The starting design was an antibody Fv against a DUF771 domain-containing protein from Sporolactobacillus, and it sat on the target almost entirely through VH. All structures and binding effects described here were predicted by computation, and none was measured in a laboratory.

Target sequence: MPDVQVIVDNQFLAQEVDKVIGQRLSDMGVGTYWTMQRLEYETGHKRDWIKDHILSDPALFREPRPIAKIVKGQWLFRAKGMSEHLDKLFDQL

Starting design: VH: EVQLQQSGAELVRAGSSVKMSCKASGYKSTIQFLNWVKQRPGQGLEWIGYINMDADVAKYNEKFKGKTTLTVDKSSSTAYMQLRSLTSEDSAVYFCARLRITEYGSPMDYWGQGTTLTVSS VL: DIQMTQTTSSLSASLGDRVTISCRASQDIYNRLNWYQQKPDGTVKLLIYYANKLQSGVPSRFSGSGSGTDYSLTISNLEQEDIATYFCQQEYSLPYTFGGGTKLEIK

Here is the predicted structure of the unmutated complex.
Amino acid sequence: MPDVQVIVDNQFLAQEVDKVIGQRLSDMGVGTYWTMQRLEYETGHKRDWIKDHILSDPALFREPRPIAKIVKGQWLFRAKGMSEHLDKLFDQL
Amino acid sequence: EVQLQQSGAELVRAGSSVKMSCKASGYKSTIQFLNWVKQRPGQGLEWIGYINMDADVAKYNEKFKGKTTLTVDKSSSTAYMQLRSLTSEDSAVYFCARLRITEYGSPMDYWGQGTTLTVSS
Amino acid sequence: DIQMTQTTSSLSASLGDRVTISCRASQDIYNRLNWYQQKPDGTVKLLIYYANKLQSGVPSRFSGSGSGTDYSLTISNLEQEDIATYFCQQEYSLPYTFGGGTKLEIK
């Protein structure tokens, strides 16, 4: 009876681990919606700075899928869209 | 869907200040940016600035910094523009206009009827 | 600031004509150009955005074209209600700036 050998492809395993980590972060609510508090953490700036440098930009409110909106008196941000916006903001000369 | 109602005509003396309003009505489930635009007789249109009505944060044309202050009353969906130290150069029609943010740009898709300001020496 | 130039300040045409209004930017604005109509009573409405996209509710006889620094508004089959002043406006950078306007009259 021949033995079965399992050869682990390190590249495949790394991809599967990344996928599981991404799914667990999404399940915990990380990376879906940000609150103002999370945006303060991600930028290292307080609310007034965020208003002046981020919320003053109409691009965050582009229909039909705005990156920023108010729900029940609180700011919410799409995590992916805001991350991409912050990357562009960081790259400004 | 959105209507912008501006306050009535103003006749004021030079050196004084004036505050005019722009009330938004209609369906309002989305964040609104309101622009203010100046039109003098025989001259074109000048952009003064806009305000994010939900964040209460404004951006100004540098030419109008020091002359103008944009504010909002969120509870009444009313934006205000104050002009200070009035001169005859401030005599104009002032429009408010909604900025519609689309995939392809951000035009001013609805305009108020305008407020006429006359500054007397 | 980006300067917007409409060299034709006044234009006269007949009903049914095809009219083209030109607008030039002092630099490339990457199709970030809007067209507005101001009627004689002073009311303003959006016609065209992003150089060539027709605003909802605007008749299809209005069209926009151009790229780079040179843009045009075309009105085909001119109607009496088209008596107005037409402004271009760039939104590529702040401050937003307008062309000087082209007044259209029907003879």

Numbering runs sequentially along each chain rather than following an antibody scheme. Binder residues are marked VH or VL, and unmarked residues belong to the target.

VH Phe33 in CDR-H1 lay against a helical patch formed by Ser56, Pro58 and Phe61. In CDR-H2, VH Tyr50, VH Asn52 and VH Ala55 made hydrogen bonds in the stretch from Lys51 to Ser56, while VH Asp54 rested on the strand residues Ile70 and Trp75. In CDR-H3, VH Leu99 and VH Ile101 met Pro58, and the latter reached the loop carrying Arg62 and Glu63.

Round 1 combined VH Tyr50Arg and VH Leu99Arg. Both original residues touched Pro58, and the tyrosine also hydrogen-bonded to the Ser56 backbone. The variant was far less likely to bind, by the model, than the starting design, and it could not be placed reliably. Surrounding a nonpolar proline ring with charged side chains was probably costly.

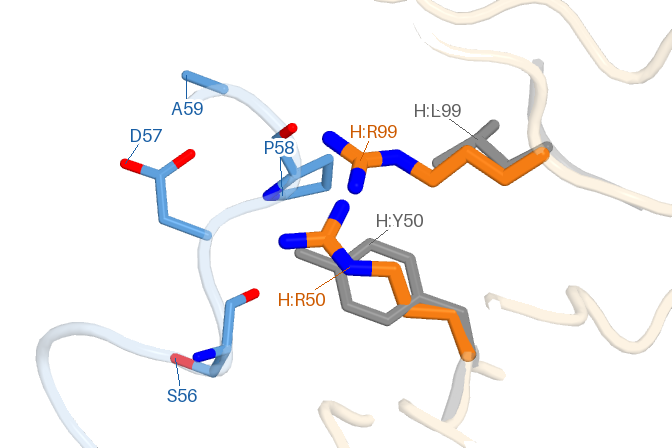
VH Tyr50Arg and VH Leu99Arg overlaid on the earlier pose near Ser56 and Pro58, with old side chains gray, new ones orange and target residues blue. Throughout, dashed lines are the polar contacts of just the one model drawn; some don't hold up in repeat predictions, and the text doesn't count them.

Round 2 made VH Ile31Asn, VH Ala55Pro and VH Arg100Tyr. The isoleucine had no stable contact, and the arginine only grazed Glu63. The alanine touched Leu55 and Trp75 and hydrogen-bonded to Lys51 through its backbone. The modelled interface deteriorated. VH Pro55 lay on Ile70 and Trp75 without the Lys51 bond, VH Asn52 and VH Asp54 lost their contacts, and the other new residues touched little or nothing. Proline restricts the backbone and may have reshaped CDR-H2.

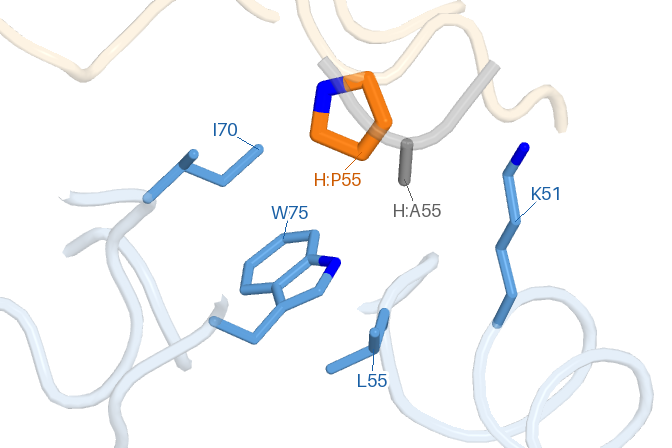
VH Ala55Pro with Lys51, Leu55, Ile70 and Trp75.

Round 3 tested VH Phe33Arg, VH Asp54Phe and VH Val57Trp. These replaced the ring on the helical patch, the aspartate on Ile70 and Trp75, and a valine against Lys51 and Ser56. Binding became much less likely by the model, which found no dependable pose. A charge on the largely nonpolar patch or extra bulk in CDR-H2 could each have been responsible.

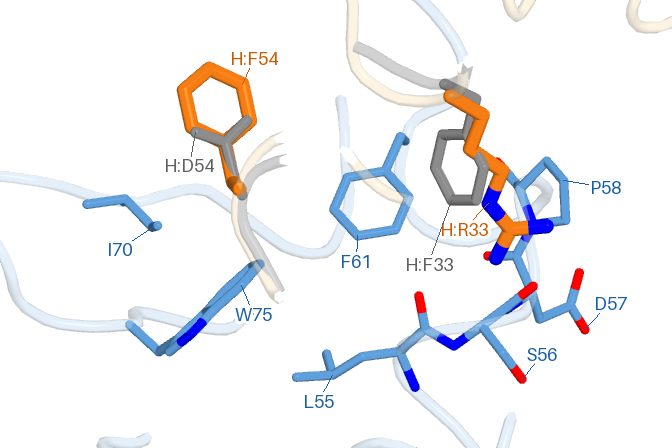
VH Phe33Arg and VH Asp54Phe superimposed on the earlier pose, with Pro58, Phe61, Ile70 and Trp75.

Round 4 introduced VH Thr102Asn and VH Glu103Arg in CDR-H3, where both old residues brushed Arg62 and Glu63. The modelled interface improved, and this variant became the running best. The new contacts were still light, with the arginine also reaching Pro64, and VH Asp54 came away from Trp75. Replacing a negative charge near Glu63 with a positive one may have helped, but Arg62 was close too, and the contacts did not clearly explain the gain.

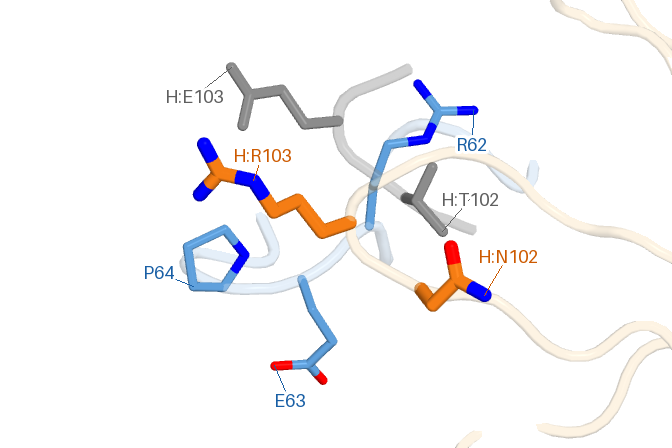
VH Thr102Asn and VH Glu103Arg beside Arg62, Glu63 and Pro64.

Round 5 paired VH Asn102Ser with VL Arg32Tyr. The asparagine skimmed Arg62 and Glu63, and the CDR-L1 arginine sat near the like charge of Arg62. By the model, this variant was less likely to bind than the running best. The serine kept only a faint contact with Arg62, and the tyrosine made no lasting one. Removing an apparent repulsion was not enough in this pairing, for reasons the contacts left unclear.

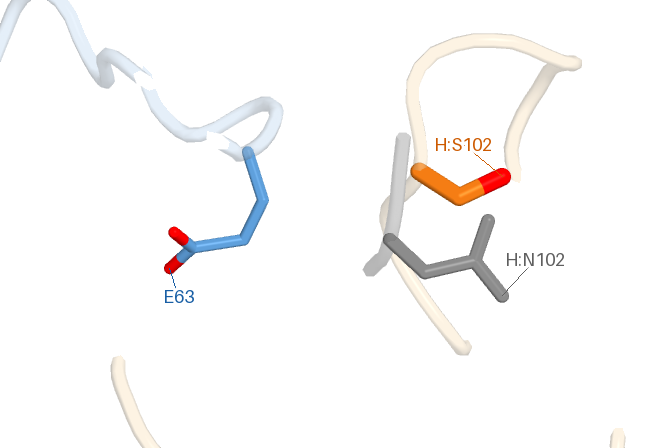
VH Asn102Ser near Glu63.

In round 6 the substitutions were VH Ala55Trp and VH Arg103His. The alanine was tucked against Lys51, Leu55 and Trp75, while the arginine lightly touched the Arg62 loop. The modelled interface deteriorated sharply, leaving no trustworthy pose. An indole may not fit where a methyl group sat, though the loss of the arginine could also have contributed.

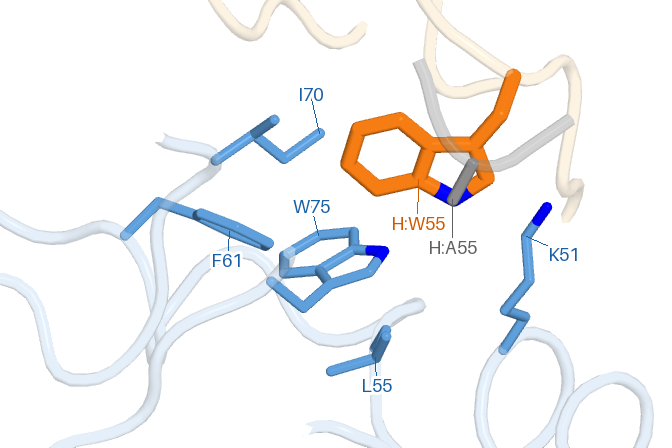
VH Ala55Trp among Lys51, Leu55, Phe61, Ile70 and Trp75.

Round 7 put VH Phe33Trp together with VL Arg32Tyr, changing the ring on the helical patch and the charge near Arg62. The model made binding far less likely and could not settle on a placement. The fall was steeper than in round 5, which shared the VL substitution, suggesting that the larger ring was poorly tolerated.

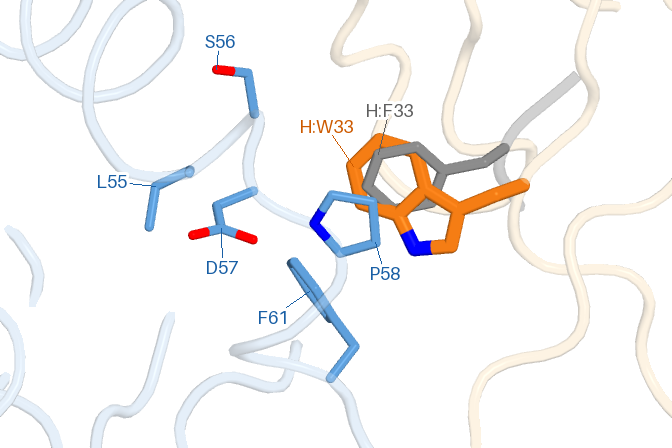
VH Phe33Trp with Ser56, Pro58 and Phe61.

Round 8 comprised VH Tyr50His, VH Ala55Gln and VH Asn102Arg. The old residues supplied the hydrogen bond to Ser56, the close fit against Leu55 and Trp75, and a glancing contact with Arg62 and Glu63, respectively. A large deterioration of the modelled interface followed, and the pose was uncertain. Histidine may be too short to reach the Ser56 backbone, and glutamine too long and polar for the alanine's niche.

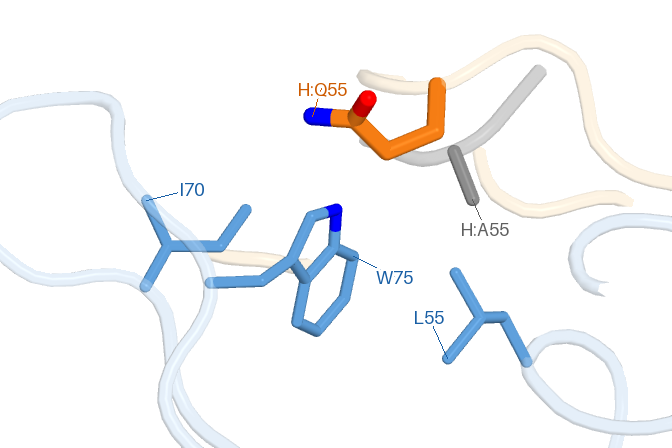
VH Ala55Gln next to Leu55, Ile70 and Trp75.

Round 9 made VH Thr30Gly, VH Ile31Val and VH Arg100Trp. In the running best, the isoleucine now lay against Phe61, Ile70 and Trp75, while the other residues had no persistent contact. This variant was more likely to bind, by the model, and all three substitutions were carried forward. The valine kept Phe61 and Trp75, and neither the glycine nor the tryptophan engaged the target steadily. The contacts did not account for the gain, which might have come from loop shape.

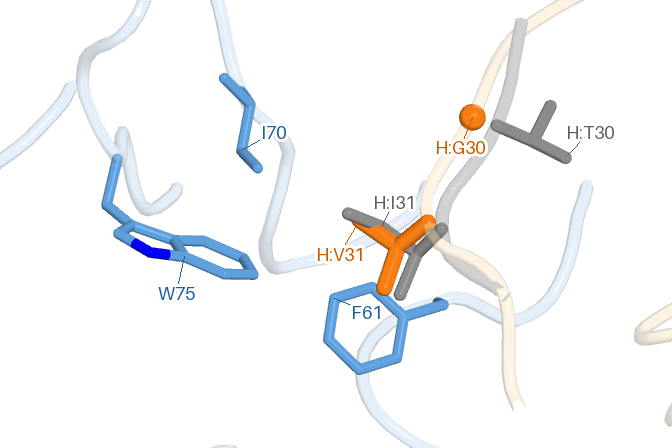
VH Ile31Val and VH Thr30Gly with Phe61, Ile70 and Trp75.

Round 10 tried VH Phe33Ser and VH Asn52Ser, at the ring covering the helical patch and the amide bonded to the Leu55 backbone. The modelled interface deteriorated greatly, and no credible pose emerged. Serine would be expected to leave Pro58 and Phe61 uncovered at the first position, and may have fallen short of Leu55 at the second.

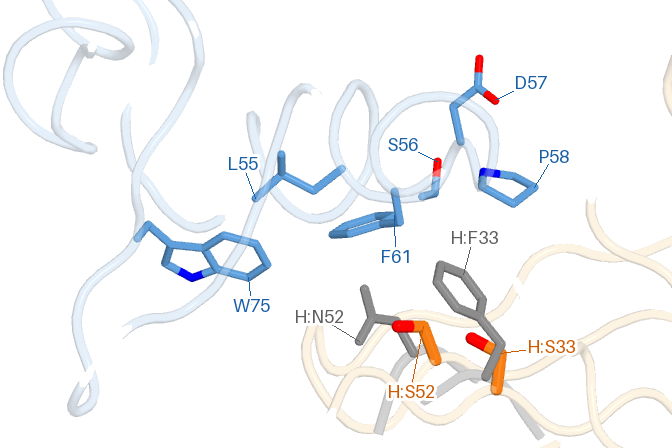
VH Phe33Ser and VH Asn52Ser with Leu55, Pro58, Phe61 and Trp75.

Round 11 used VH Phe33Met and VH Asp54Met, replacing the same ring and the aspartate beside Ile70. By the model, binding was much less likely, with no reliable placement. Methionine is nonpolar but flexible, so the patch may need a flat, rigid partner, although the aspartate's loss could have mattered as well.

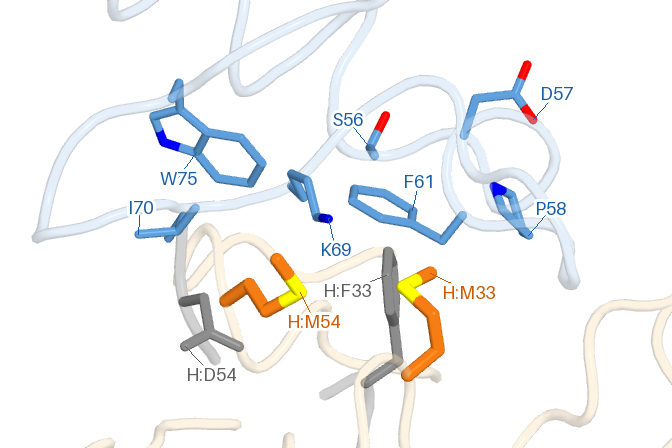
VH Phe33Met and VH Asp54Met with Pro58, Phe61, Ile70 and Trp75.

Round 12 brought together VH Phe33Pro, VH Tyr50Thr and VH Gly105Gln. Both aromatic residues contacted Ser56 and Pro58, and the CDR-H3 glycine just reached Arg62. The modelled interface deteriorated severely, and the Fv had no well-defined position. Removing both rings probably stripped away much of the packing around Pro58.

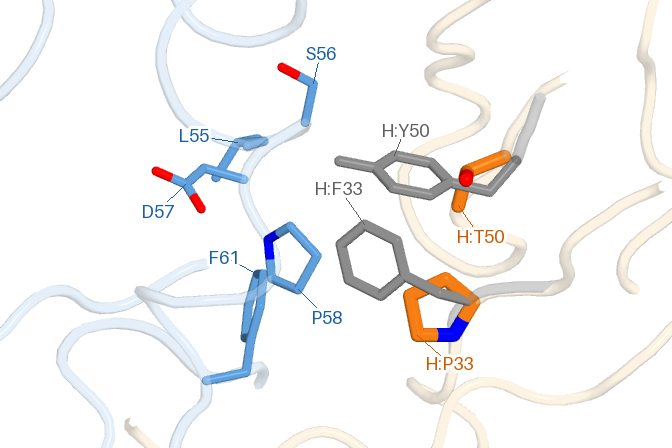
VH Phe33Pro and VH Tyr50Thr overlaid on the earlier pose, with Ser56, Pro58 and Phe61.

Round 13 consisted of VH Val57Leu and VH Gly105Phe. The valine rested on Lys51, Asp52 and Ser56, and the glycine was marginally in touch with Arg62. The pair left the design far less likely to bind, by the model, and without a convincing pose. The leucine may have crowded the helix, or CDR-H3 may have needed glycine's small size and backbone freedom.

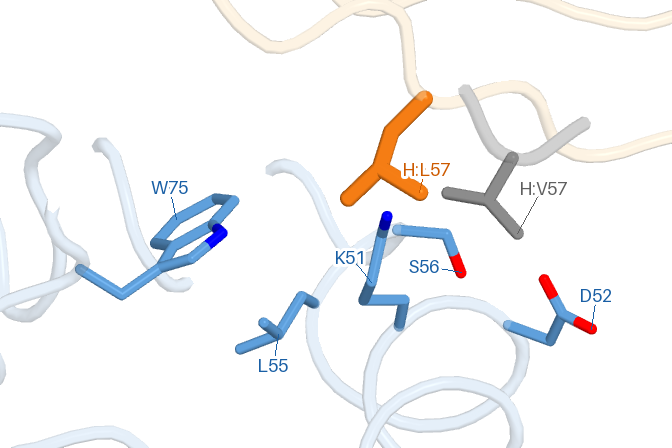
VH Val57Leu against Lys51, Asp52 and Ser56.

Round 14 combined VH Phe33Trp, on the helical patch, with VH Asn102Tyr, where the asparagine grazed Arg62 and Glu63. The modelled interface deteriorated by a wide margin. The tryptophan still covered Ser56, Pro58 and Phe61, the tyrosine made a backbone hydrogen bond to Arg62, and VH Val57 picked up Leu55. However, VH Asn52 lost its bond to Leu55, VH Val31 left Trp75, and VH Asp54 left Ile70. The bigger ring may have displaced its neighbours, which would also fit round 7.

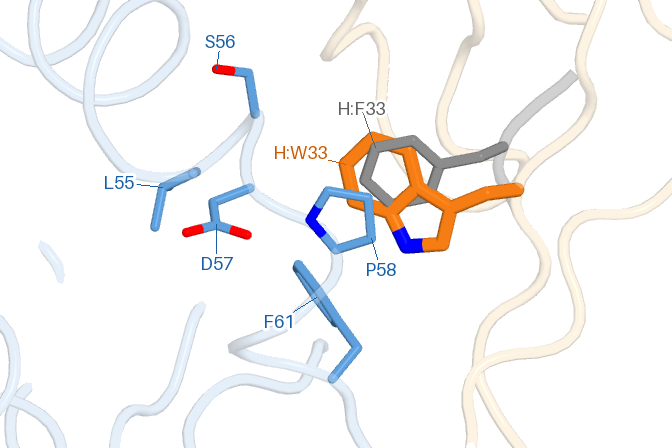
VH Phe33Trp with Leu55, Ser56, Pro58 and Phe61.

Round 15 made VH Ser106Asn and VH Pro107Ala in CDR-H3. The serine lightly touched Pro58 and Arg62, and the proline had no consistent contact. The modelled interface improved, giving a new running best. VH Asn106 hydrogen-bonded to Arg62, while the alanine stayed clear of the target. VH Trp100 gained a hydrogen bond to Glu63, VH Ile101 recovered a backbone bond to Glu63 seen in the starting design, and VH Asp54 regained Trp75. The longer amide probably reached Arg62 more easily, and removing the proline may have let the loop settle.

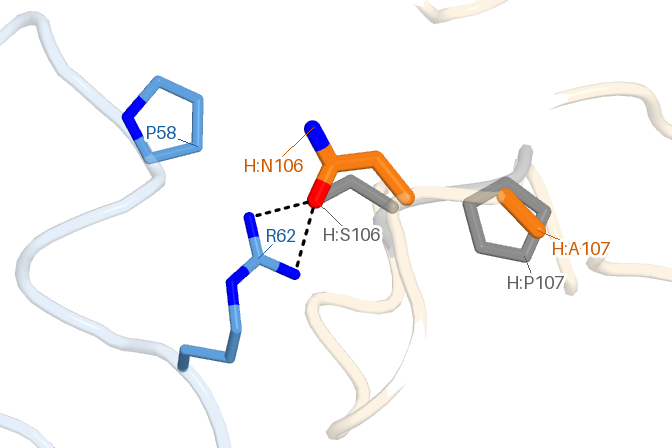
VH Ser106Asn and VH Pro107Ala near Pro58 and Arg62.

Round 16 tested VH Tyr50Thr, VH Asp56Tyr and VH Arg103Ser. The tyrosine held Ser56 and Pro58, the aspartate skimmed Lys51, and the arginine brushed Arg62, Glu63 and Pro64. The variant was much less likely to bind, by the model. Neither new CDR-H2 residue held a contact, and the serine no longer reached Pro64. Hydrogen bonds from VH Trp100 to Glu63, and from VH Gly105 and VH Asn106 to Arg62, also vanished. Losing the tyrosine anchor, the arginine or both may have loosened CDR-H3.

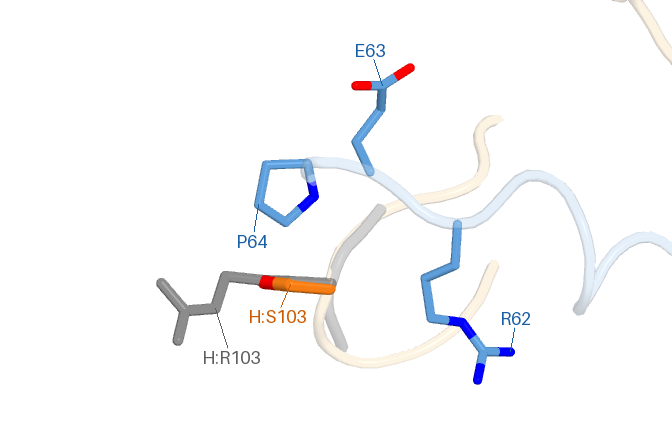
VH Arg103Ser beside Arg62, Glu63 and Pro64.

Round 17 involved VH Phe33Asp, VH Leu99Ala and VH Asn106His. The phenylalanine spanned Ser56, Asp57, Pro58 and Phe61, the leucine touched Pro58, and the asparagine bonded to Arg62. The modelled interface deteriorated heavily, with no pose that could be trusted. A carboxylate beside Asp57, thinner cover for Pro58 and the loss of the amide were all plausible causes.

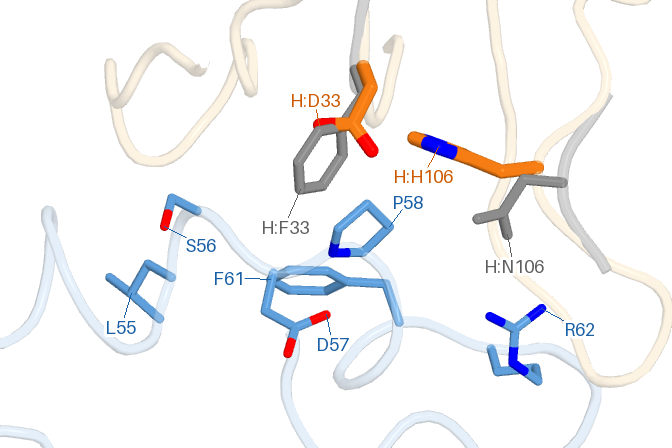
VH Phe33Asp and VH Asn106His superimposed on the earlier pose, with Asp57, Pro58, Phe61 and Arg62.

Round 18 paired VH Asp54Val, at the residue on Ile70 and Trp75, with VH Arg103Lys, at the residue skirting the Arg62 loop. Binding was less likely, by the model. The valine kept the aspartate's partners, but the lysine missed Pro64 and the bond from VH Trp100 to Glu63 disappeared. That bond had also gone when VH Arg103 was replaced in round 16, hinting that arginine supported it in a way positive charge alone could not.

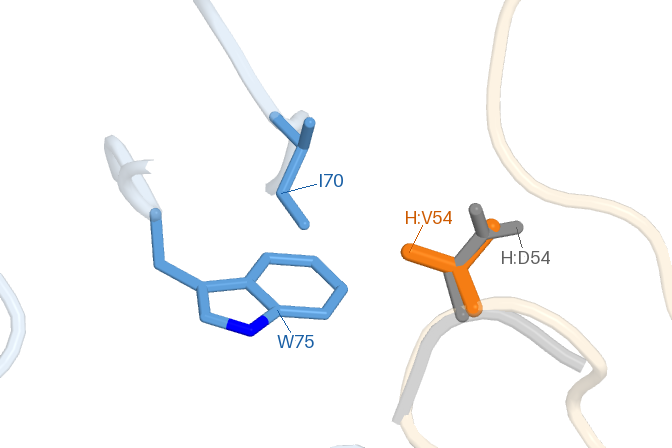
VH Asp54Val against Ile70 and Trp75.

The best design overall came from round 15 and carried VH Thr30Gly, Ile31Val, Arg100Trp, Thr102Asn, Glu103Arg, Ser106Asn and Pro107Ala, with VL unchanged. By the model it was far more likely to bind than the starting design, and its interface was predicted with confidence.

Final design: VH: EVQLQQSGAELVRAGSSVKMSCKASGYKSGVQFLNWVKQRPGQGLEWIGYINMDADVAKYNEKFKGKTTLTVDKSSSTAYMQLRSLTSEDSAVYFCARLWINRYGNAMDYWGQGTTLTVSS VL: DIQMTQTTSSLSASLGDRVTISCRASQDIYNRLNWYQQKPDGTVKLLIYYANKLQSGVPSRFSGSGSGTDYSLTISNLEQEDIATYFCQQEYSLPYTFGGGTKLEIK

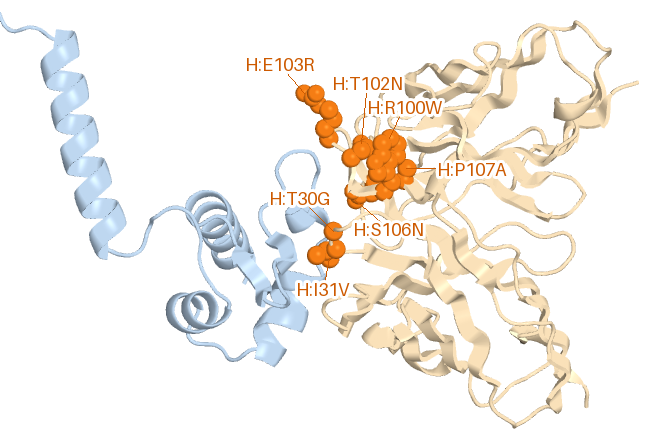
The whole final complex, with the target pale blue, the binder pale orange and side chains that differ from the start as orange spheres.

Every round changed several residues, so the preferences of single positions remained inferences. On the helical patch of Ser56, Pro58 and Phe61, the predictions favored phenylalanine at VH 33, tyrosine at VH 50 to bond with the Ser56 backbone, and nonpolar VH Leu99 and VH Ile101 alongside. Around Lys51, Leu55, Ile70 and Trp75, they favored compact residues: VH Val31, VH Asp54, VH Ala55 and VH Val57, with VH Asn52 bonding to the Leu55 backbone.

The Arg62 and Glu63 loop was best served by hydrogen-bond partners in CDR-H3. These were the amide of VH Asn106, VH Trp100, and the backbones of VH Ile101, VH Asn102 and VH Gly105, with arginine preferred nearby at VH 103. The predictions argued against replacing VH Phe33 or VH Tyr50, placing charges against Pro58, putting proline or a large side chain at VH 55, and adding bulk at VH 57 or VH 105.